The target was the bacterial putative septation protein SpoVG.

Target sequence: MEITEVSITPLEESRLKAYVNITFDEVFVIHGLRVIQGNHGMFVSMPARRLPDGSYKDIAHPITNAFRLKIQQVVLDAYKEIISENTLEKTEDQKQENVAVQ

Starting nanobody, numbered sequentially along the chain: QVQLQESGGGLVQPGGSLRLSCAASGSDVKFNFMGWYRQAPGKQRELVAAIYKNNIKLYADSVKGRFTISRDNAKNTVYLQMNSLKPEDTAVYYCTARGSDSRYRYWGQGTQVTVSS

Co-folded model of the target and the binder:
């Protein structure tokens, strides 16, 4: 199962940073993922519904830790790419000059 | 010296279509990211679409379903098929590419897309 497409809508909020949709194998899309700013860094939350007792249950989720980490890595890399164009976030990428020599 | 050259912009009626192309020339640099940003007058530059080396595609939600990004790796060229164009798609469209270590970003000069009602 391969991630083939990501759609990101950035938000200007302190905790909820973006809404995300993911397409798998060009045939199946999951809406309602989110990029969340936590106390120890950003993470990706799965789409969830609120239960009558006030708790939340994921509507869709990976069933292996390896695939959960793959989703998180792909989504967070895409989010950072978008944000780096809207901000000055380029300091850790200074080695590009060695590759693009005239 | 790497240069990005956009083409395919122009004036189109609402509901029409355009196809943008962006070719990279210069050194034989491999890109892990190629894509399109746009900027309307008085607005911030925003992502439109991008494609990663592993063929994962990234879209702004406002264009998903209407725009399609594709890539010809042999030609170092990225394409943006724009269908169902709306007046709010009017902007200068900039091609961008990022090198294999993802630190150096190249930009084209931009091509104007105008959707007049």
């Amino acid at each position: 199962m391969e991630i083939t497409e990501v759609s990101i809508t950035p938000l200007e909020e302190s905790r909820l940073k973006a809404y995300v949709n993911i397409t798998f194998d060009e045939v199946f899309v999951i809406h309602g993922l989110r990029v969340i700013q936590g106390n120890h860094g950003m993470f990706v939350s799965m789409p969830a519904r609120r239960l009558p007792d006030g708790s939340y249950k994921d509507i869709a989720h990976p069933i292996t830790n390896a695939f959960r980490l793959k989703i998180q890595q792909v989504v967070l890399d895409a989010y950072k790419e978008i944000i780096s164009e809207n901000t000055l976030e380029k300091t850790e990428d200074q080695k590009q000059e060695n590759v693009a020599v005239q | 010296q790497v240069q990005l050259q956009e083409s395919g912009g122009g004036l189109v009626q609402p509901g029409g279509s355009l196809r943008l192309s962006c070719a990279a020339s210069g050194s034989d640099v491999k890109f892990n990211f190629m894509g399109w940003y746009r900027q309307a007058p008085g607005k911030q530059r925003e992502l439109v679409a991008a494609i990663y080396k592993n063929n994962i595609k990234l879209y702004a939600d406002s264009v998903k379903g209407r725009f399609t990004i594709s890539r010809d790796n042999a030609k170092n060229t990225v394409y943006l098929q724009m269908n169902s164009l709306k007046p709010e798609d009017t902007a200068v469209y900039y091609c961008t590419a990022r090198g294999s270590d993802s630190r150096y970003r190249y930009w084209g000069q931009g091509t104007q897309v105008t959707v007049s009602s």

Every structure and binding outcome here came from prediction, not measurement.

## Mutant 1: position 52

Y to G at position 52, in the binder's CDR2, was predicted to make binding weaker. The tyrosine had only grazed D77, A78 and E81 on the target's helix, yet without it the nanobody could not be placed reliably. The ring may have supported the interface more than its light contacts suggested, or glycine may have loosened the loop. The starting design was kept.

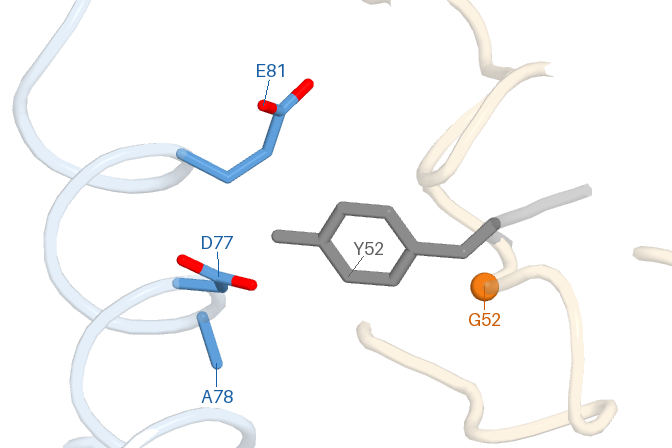
Y to G at position 52, with the old side chain in gray, the new residue in orange and target D77, A78 and E81 in blue. Throughout, dashed lines are the polar contacts of just the one model drawn; the description keeps to bonds found in a majority of the models.

## Mutant 2: position 98

With R to Y at position 98, in CDR3, predicted affinity was similar to that of the starting design. The arginine's salt bridge with target E81 disappeared, and the tyrosine only brushed target K90. The binder shifted and its Y37 gained a hydrogen bond to target E81, which may have offset the loss. The change was not kept.

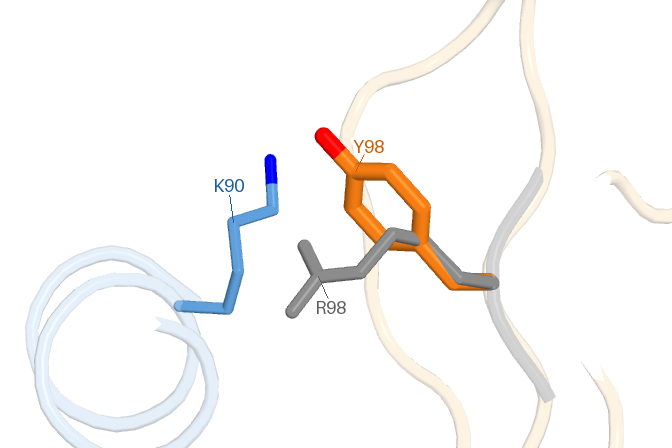
R to Y at position 98 near target K90, with the old binder laid onto the new pose.

## Mutant 3: position 103

The model indicated that R to K at position 103 left the interface about as strong as before. Neither side chain made lasting contact with the target from this CDR3 position, which probably explained the indifference, although the pose moved. The starting design remained the best so far.

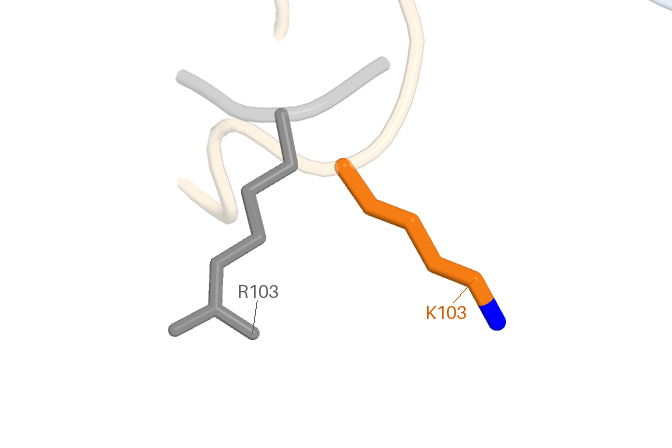
R to K at position 103, with the old binder laid onto the new pose and no target residue close enough to draw.

## Mutant 4: position 59

Y to V at position 59, in CDR2, was predicted to benefit binding. Like the tyrosine, the valine rested against target E5 and made a backbone hydrogen bond with V6 on the target's strand. The pose adjusted, bringing binder K57 against target E5 and binder R105 against target E81. Valine favors extended backbones and may have suited this strand pairing, though its own contacts did not explain the gain. This mutant became the best design so far.

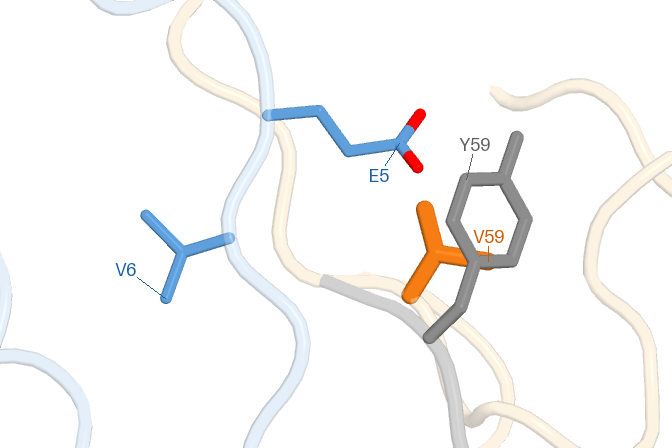
Y to V at position 59 beside target E5 and V6.

## Mutant 5: positions 103 and 105

R to G at position 103 with R to W at position 105 was computed to be highly unfavorable for binding. In CDR3, R105 had formed salt bridges with target E81 and E85 and a hydrogen bond to the E81 backbone. Tryptophan kept only packing against E81, while the glycine skimmed target V99. Losing a positive charge beside the acidic helix was a plausible cause, but neither change was tested alone. Both were dropped.

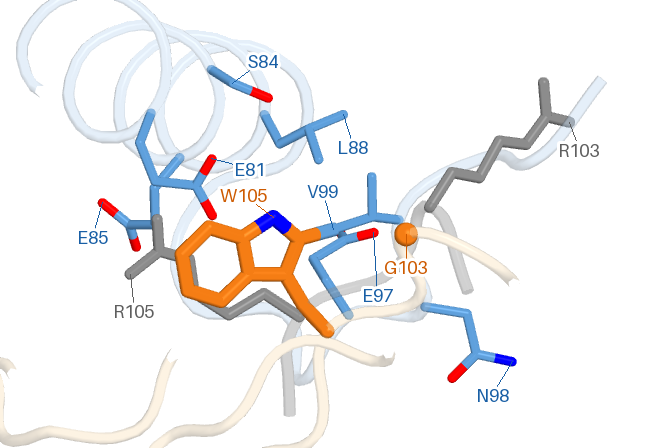
R to W at position 105 and R to G at position 103, with target residues including E81, E85 and V99.

## Mutant 6: positions 58 and 103

On this prediction, L to W at position 58 with R to K at position 103 made binding much weaker. The CDR2 leucine had nestled among target V6, I8, A78 and I82, a hydrophobic patch between strand and helix. The mutant had no dependable pose. Since the lysine change had been neutral in the starting design, suspicion fell on tryptophan, probably too bulky for the patch. Neither change was kept.

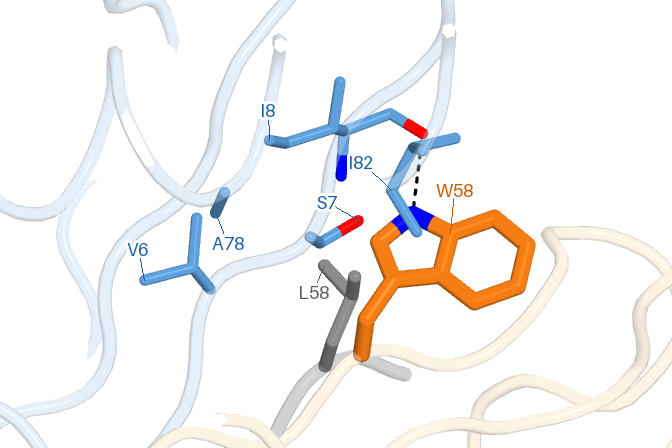
L to W at position 58 among target V6, S7, I8, A78 and I82.

## Mutant 7: positions 55 and 58

For N to S at position 55 with L to S at position 58, predicted affinity was far below that of the best design so far. No trustworthy complex emerged. Binder N55 had made only glancing contact with target T4, whereas binder L58 had occupied the hydrophobic patch. A small polar serine would cover that patch poorly, although the paired changes left the cause uncertain. The mutant was discarded.

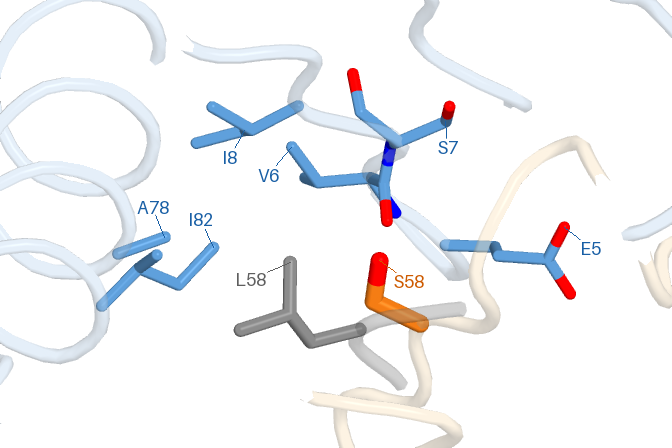
L to S at position 58, laid onto the earlier design's pose, with target residues including V6, I8, A78 and I82.

## Mutant 8: position 57

In the model, K to R at position 57 greatly strengthened the interface. This CDR2 residue retained its backbone hydrogen bonds with target T4 and V6 and its packing against E5, and added salt bridges with target E5 and E26. Arginine's broad guanidinium group apparently reached acids that lysine had not engaged by charge.

As the pose shifted, binder R45 gained a salt bridge with target E85, and binder Y52 met target A78 and hydrogen-bonded to the backbone of V74. Binder R105 lost its packing against target E81 and E85. The change was carried forward alongside V59.

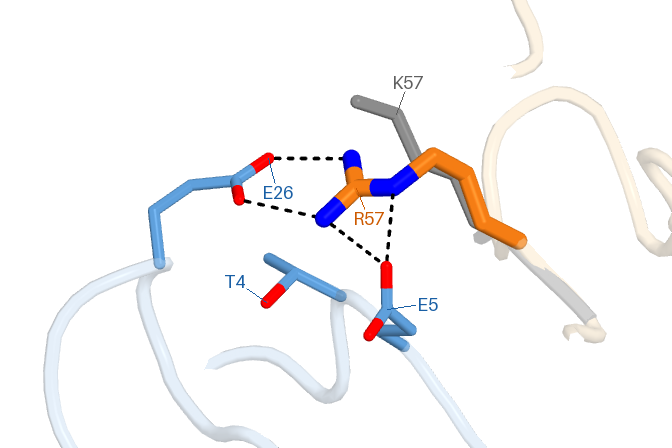
K to R at position 57 with target T4, E5 and E26.

## Mutant 9: positions 53 and 103

K to S at position 53 with R to E at position 103 was expected to be beneficial for binding, relative to the best design so far. In CDR2, K53 had lain against target V74 and D77 and formed a salt bridge with D77, yet neither new residue held a contact with the target.

The binder resettled, and its Y52 traded contacts with target V74 and A78 for a hydrogen bond to D77. Binder Y37 gained a hydrogen bond to target E81, and binder R45 to the backbone of target E85. Removing the lysine may have freed D77 for the tyrosine, but neither change could be credited separately. Both joined the best design so far.

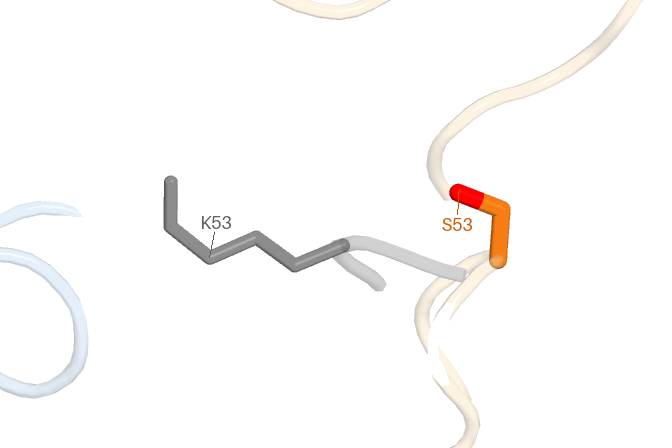
K to S at position 53, with the old binder laid onto the new pose and no target residue near enough to draw.

## Mutant 10: positions 52 and 57

Y to W at position 52 with R to D at position 57 was strongly unfavorable for predicted binding. The mutant could not be placed with confidence. Aspartate would put a negative charge by target E5 and E26, where arginine had formed salt bridges, and tryptophan lacked the hydroxyl suited to bonding with target D77. Either could have contributed, and neither was kept.

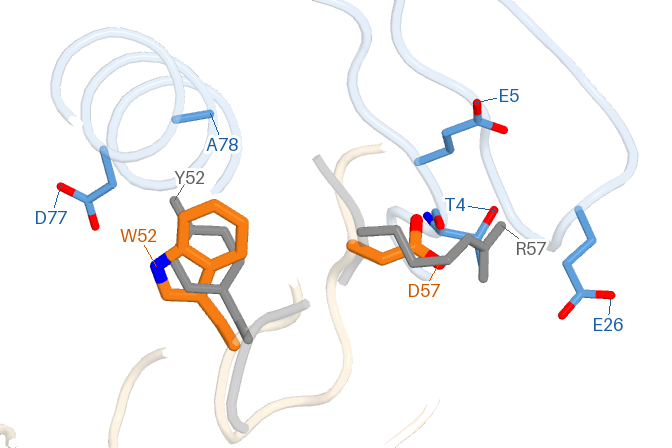
R to D at position 57 and Y to W at position 52, with target T4, E5, E26, D77 and A78.

## Mutant 11: position 57

R to K at position 57, a return to the starting residue, was predicted to make binding much weaker. Lysine preserved the backbone pairing with target T4 and V6 but lost the salt bridges with E5 and E26. The hydrogen bonds from binder Y37, R45 and Y52 to the target's helix also vanished. Together with mutant 8, this suggested that arginine's shape and reach mattered beyond its charge. R57 stayed.

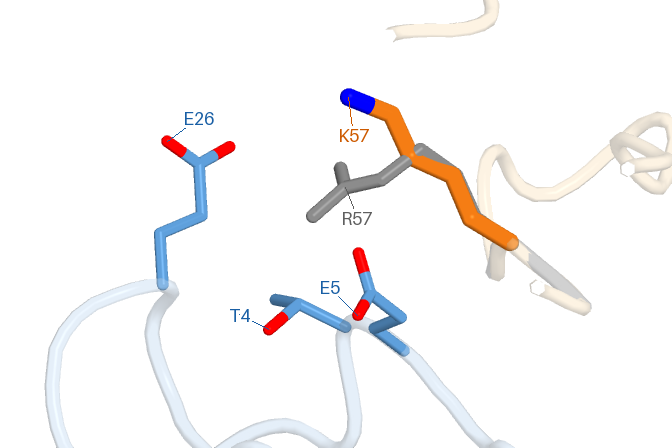
R to K at position 57 with target T4, E5 and E26.

## Mutant 12: position 52

With Y to L at position 52, computed affinity was much lower than for the best design so far. Leucine could not replace the hydrogen bond to target D77 and found no stable contact. Binder R98 lost its salt bridge with that same aspartate, and binder Y37 and R45 lost their hydrogen bonds to the helix. The tyrosine seemed to support a wider polar network, and it was retained.

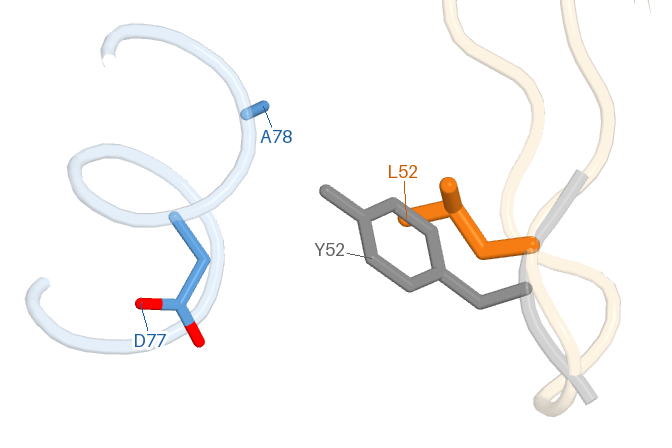
Y to L at position 52 near target D77 and A78.

## Mutant 13: positions 52 and 98

The model indicated that Y to H at position 52 with R to H at position 98 sharply weakened the interface. Binder H52 made no persistent contact, and binder H98 offered a hydrogen bond to target E81 in place of salt bridges with D77 and E81. In the altered pose, binder L58 slid from target V6 toward I8 and E81, and binder Y37 and R45 lost their hydrogen bonds to the helix. Shorter and mostly uncharged, histidine probably served this acidic surface poorly, though each change's share was unresolved. Both were dropped.

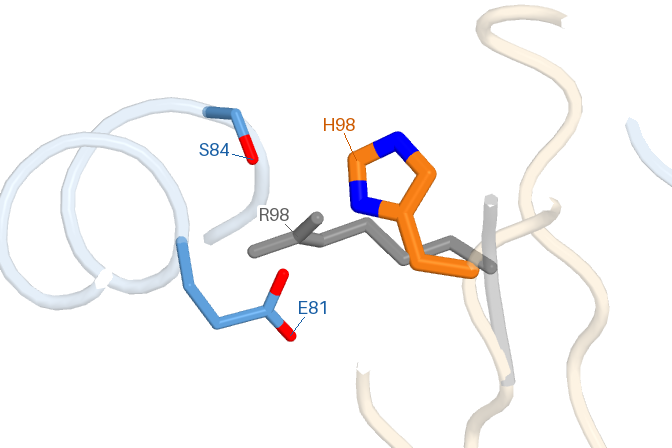
R to H at position 98 near target E81 and S84, with the old binder laid onto the new pose.

## Mutant 14: position 56

I to L at position 56, in CDR2, was predicted to be very detrimental to binding. Isoleucine had touched both target I3 and the helix residue V74. Leucine lay along target I3, T4 and E5 instead, and the hydrogen bonds from binder Y37, R45 and Y52 to the helix were lost. Because these side chains are equal in size, the result pointed to branching and fit. I56 stayed.

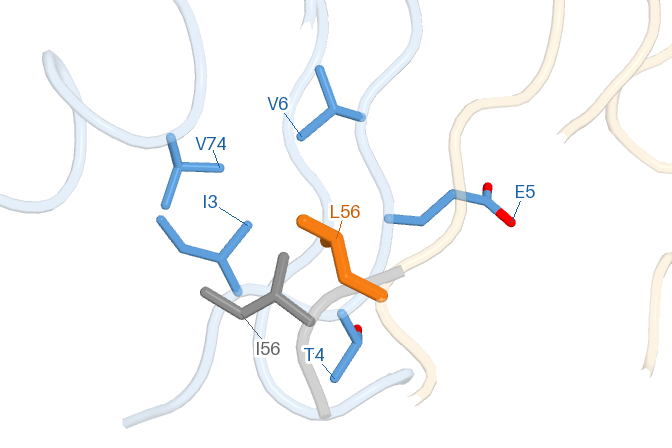
I to L at position 56 with target I3, T4, E5, V6 and V74.

## Mutant 15: positions 52 and 56

Y to W at position 52 with I to L at position 56 was modelled as highly unfavorable for binding. This time the leucine reached target V74 as well as I3, T4 and E5, so touching V74 was not sufficient. The tryptophan held no steady contact, and target D77 lost its bonds to binder residues 52 and 98. Tryptophan did not rescue the leucine change, and its own cost could not be separated. The pair was discarded.

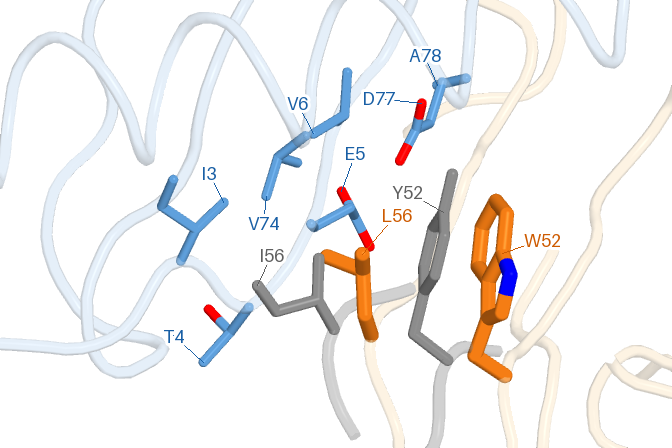
I to L at position 56 and Y to W at position 52, with target residues including I3, E5, V74 and D77.

## Mutant 16: position 58

On this prediction, L to I at position 58 made binding far weaker. Leucine had spanned target V6, A78 and I82, whereas isoleucine met only A78. The pose moved, and binder Y37, R45 and Y52 lost their hydrogen bonds to the helix. Branching closer to the backbone probably kept isoleucine from filling the patch despite its similar hydrophobicity. L58 was retained.

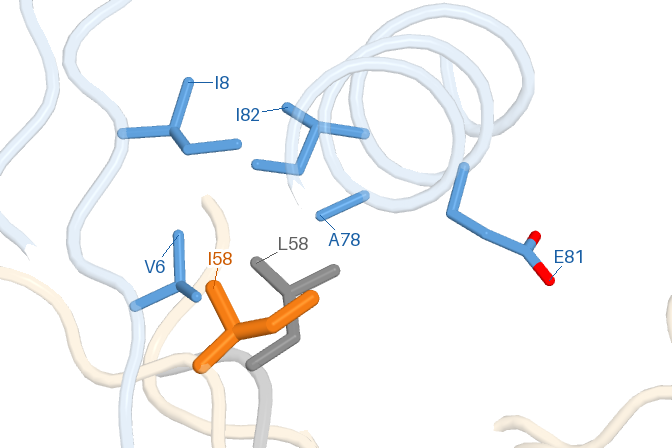
L to I at position 58 among target V6, I8, A78, E81 and I82.

## Mutant 17: positions 58 and 105

For L to N at position 58 with R to E at position 105, predicted affinity fell far below that of the best design so far. No reliable binding arrangement was found. Asparagine would bring a polar amide to the hydrophobic patch, and glutamate would face like charges at target E81 and E85, the arginine's former partners. Both were plausible liabilities, and neither change was kept.

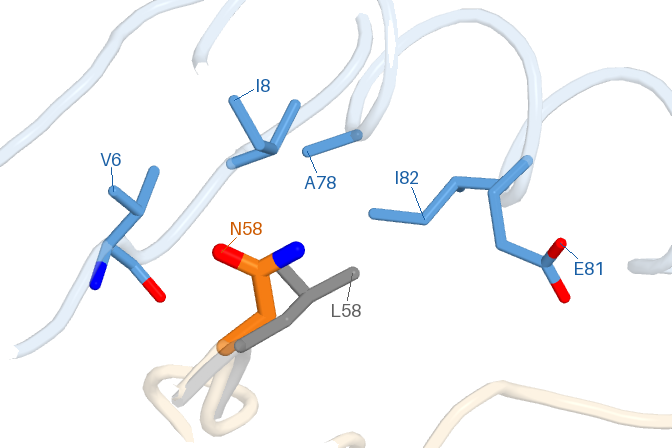
L to N at position 58, laid onto the earlier design's pose, with target V6, I8, A78, E81 and I82.

## Mutant 18: position 56

In the model, I to R at position 56 greatly weakened the interface. Arginine still leaned on target V74 but replaced packing against target I3 with a hydrogen bond to its backbone. Binder Y37, R45 and Y52 again lost their hydrogen bonds to the helix. As with leucine, the result suggested that isoleucine's compact branched shape helped seat the binder. The change was dropped.

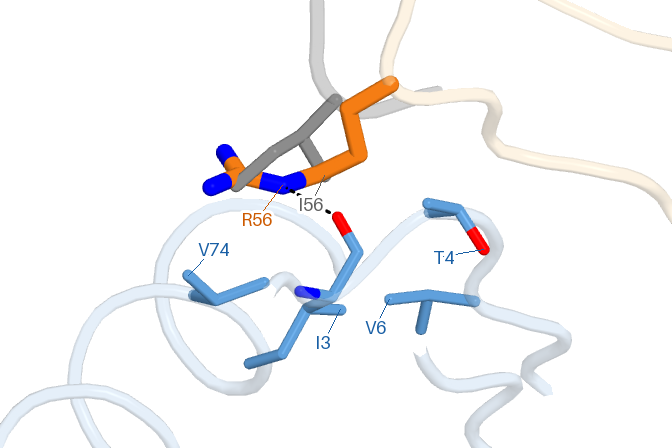
I to R at position 56 with target I3, T4, V6 and V74.

## Mutant 19: position 58

L to T at position 58 was expected to be strongly detrimental to binding. Threonine kept contact with target I82 but not V6 or A78, probably being too small and polar to span the patch. The shifted binder found new contacts, including hydrogen bonds from its D61 to target T9 and its Y37 to the backbone of target I82. However, target E81 lost its bond to binder Y37, and target D77 its bonds to binder Y52 and R98. The change was not kept.

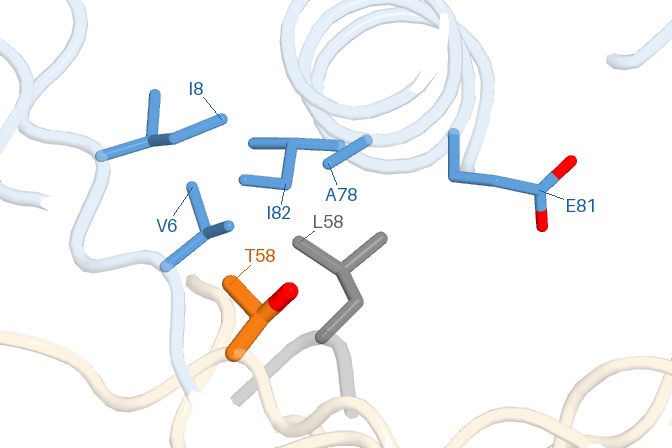
L to T at position 58 among target V6, I8, A78, E81 and I82.

## The resulting design

Mutant 9 was the best design overall, with a confidently modelled interface and much stronger predicted binding than the start. It carried K to S at position 53, K to R at position 57, Y to V at position 59 and R to E at position 103.

Final sequence: QVQLQESGGGLVQPGGSLRLSCAASGSDVKFNFMGWYRQAPGKQRELVAAIYSNNIRLVADSVKGRFTISRDNAKNTVYLQMNSLKPEDTAVYYCTARGSDSEYRYWGQGTQVTVSS

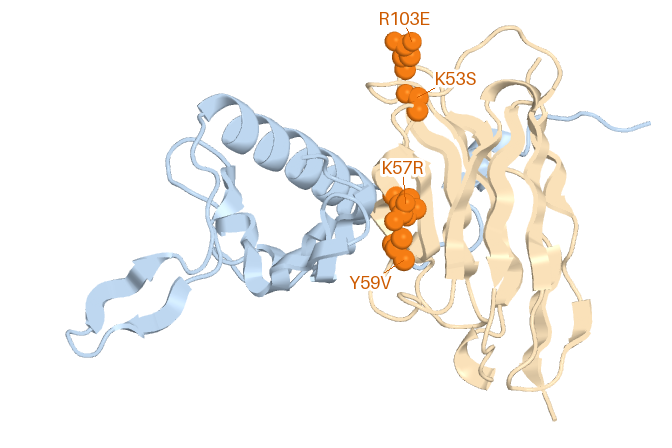
The whole final complex, with the target in pale blue, the binder in pale orange and side chains that differ from the start as orange spheres.

## What the predictions favored

The predictions favored a binder that paired its CDR2 backbone with the target's strand at T4 and V6 while also holding the helix. Along the strand, binder position 57 called for arginine, which reached target E5 and E26 where lysine did not, and position 59 did better with valine than tyrosine. Hydrophobic shape mattered closely: isoleucine at binder position 56 against target I3 and V74, and leucine at 58 against target V6, A78 and I82.

The helix's acidic D77, E81 and E85 were matched by hydrogen-bond donors and positive charges from binder Y37, R45, Y52, R98 and R105. Among these, single changes most clearly supported tyrosine at 52. R105 was altered only in pairs, and R98 was replaceable by tyrosine in the starting design. Positive charge was not needed everywhere, since removing it from binder positions 53 and 103 together improved predicted binding.

The predictions argued against replacing binder Y52, against even isomeric swaps at 56 or 58, and against polar residues at those hydrophobic positions. On the less direct evidence of paired changes, they also disfavored a bulky residue at 58 and acidic residues at 57 or 105.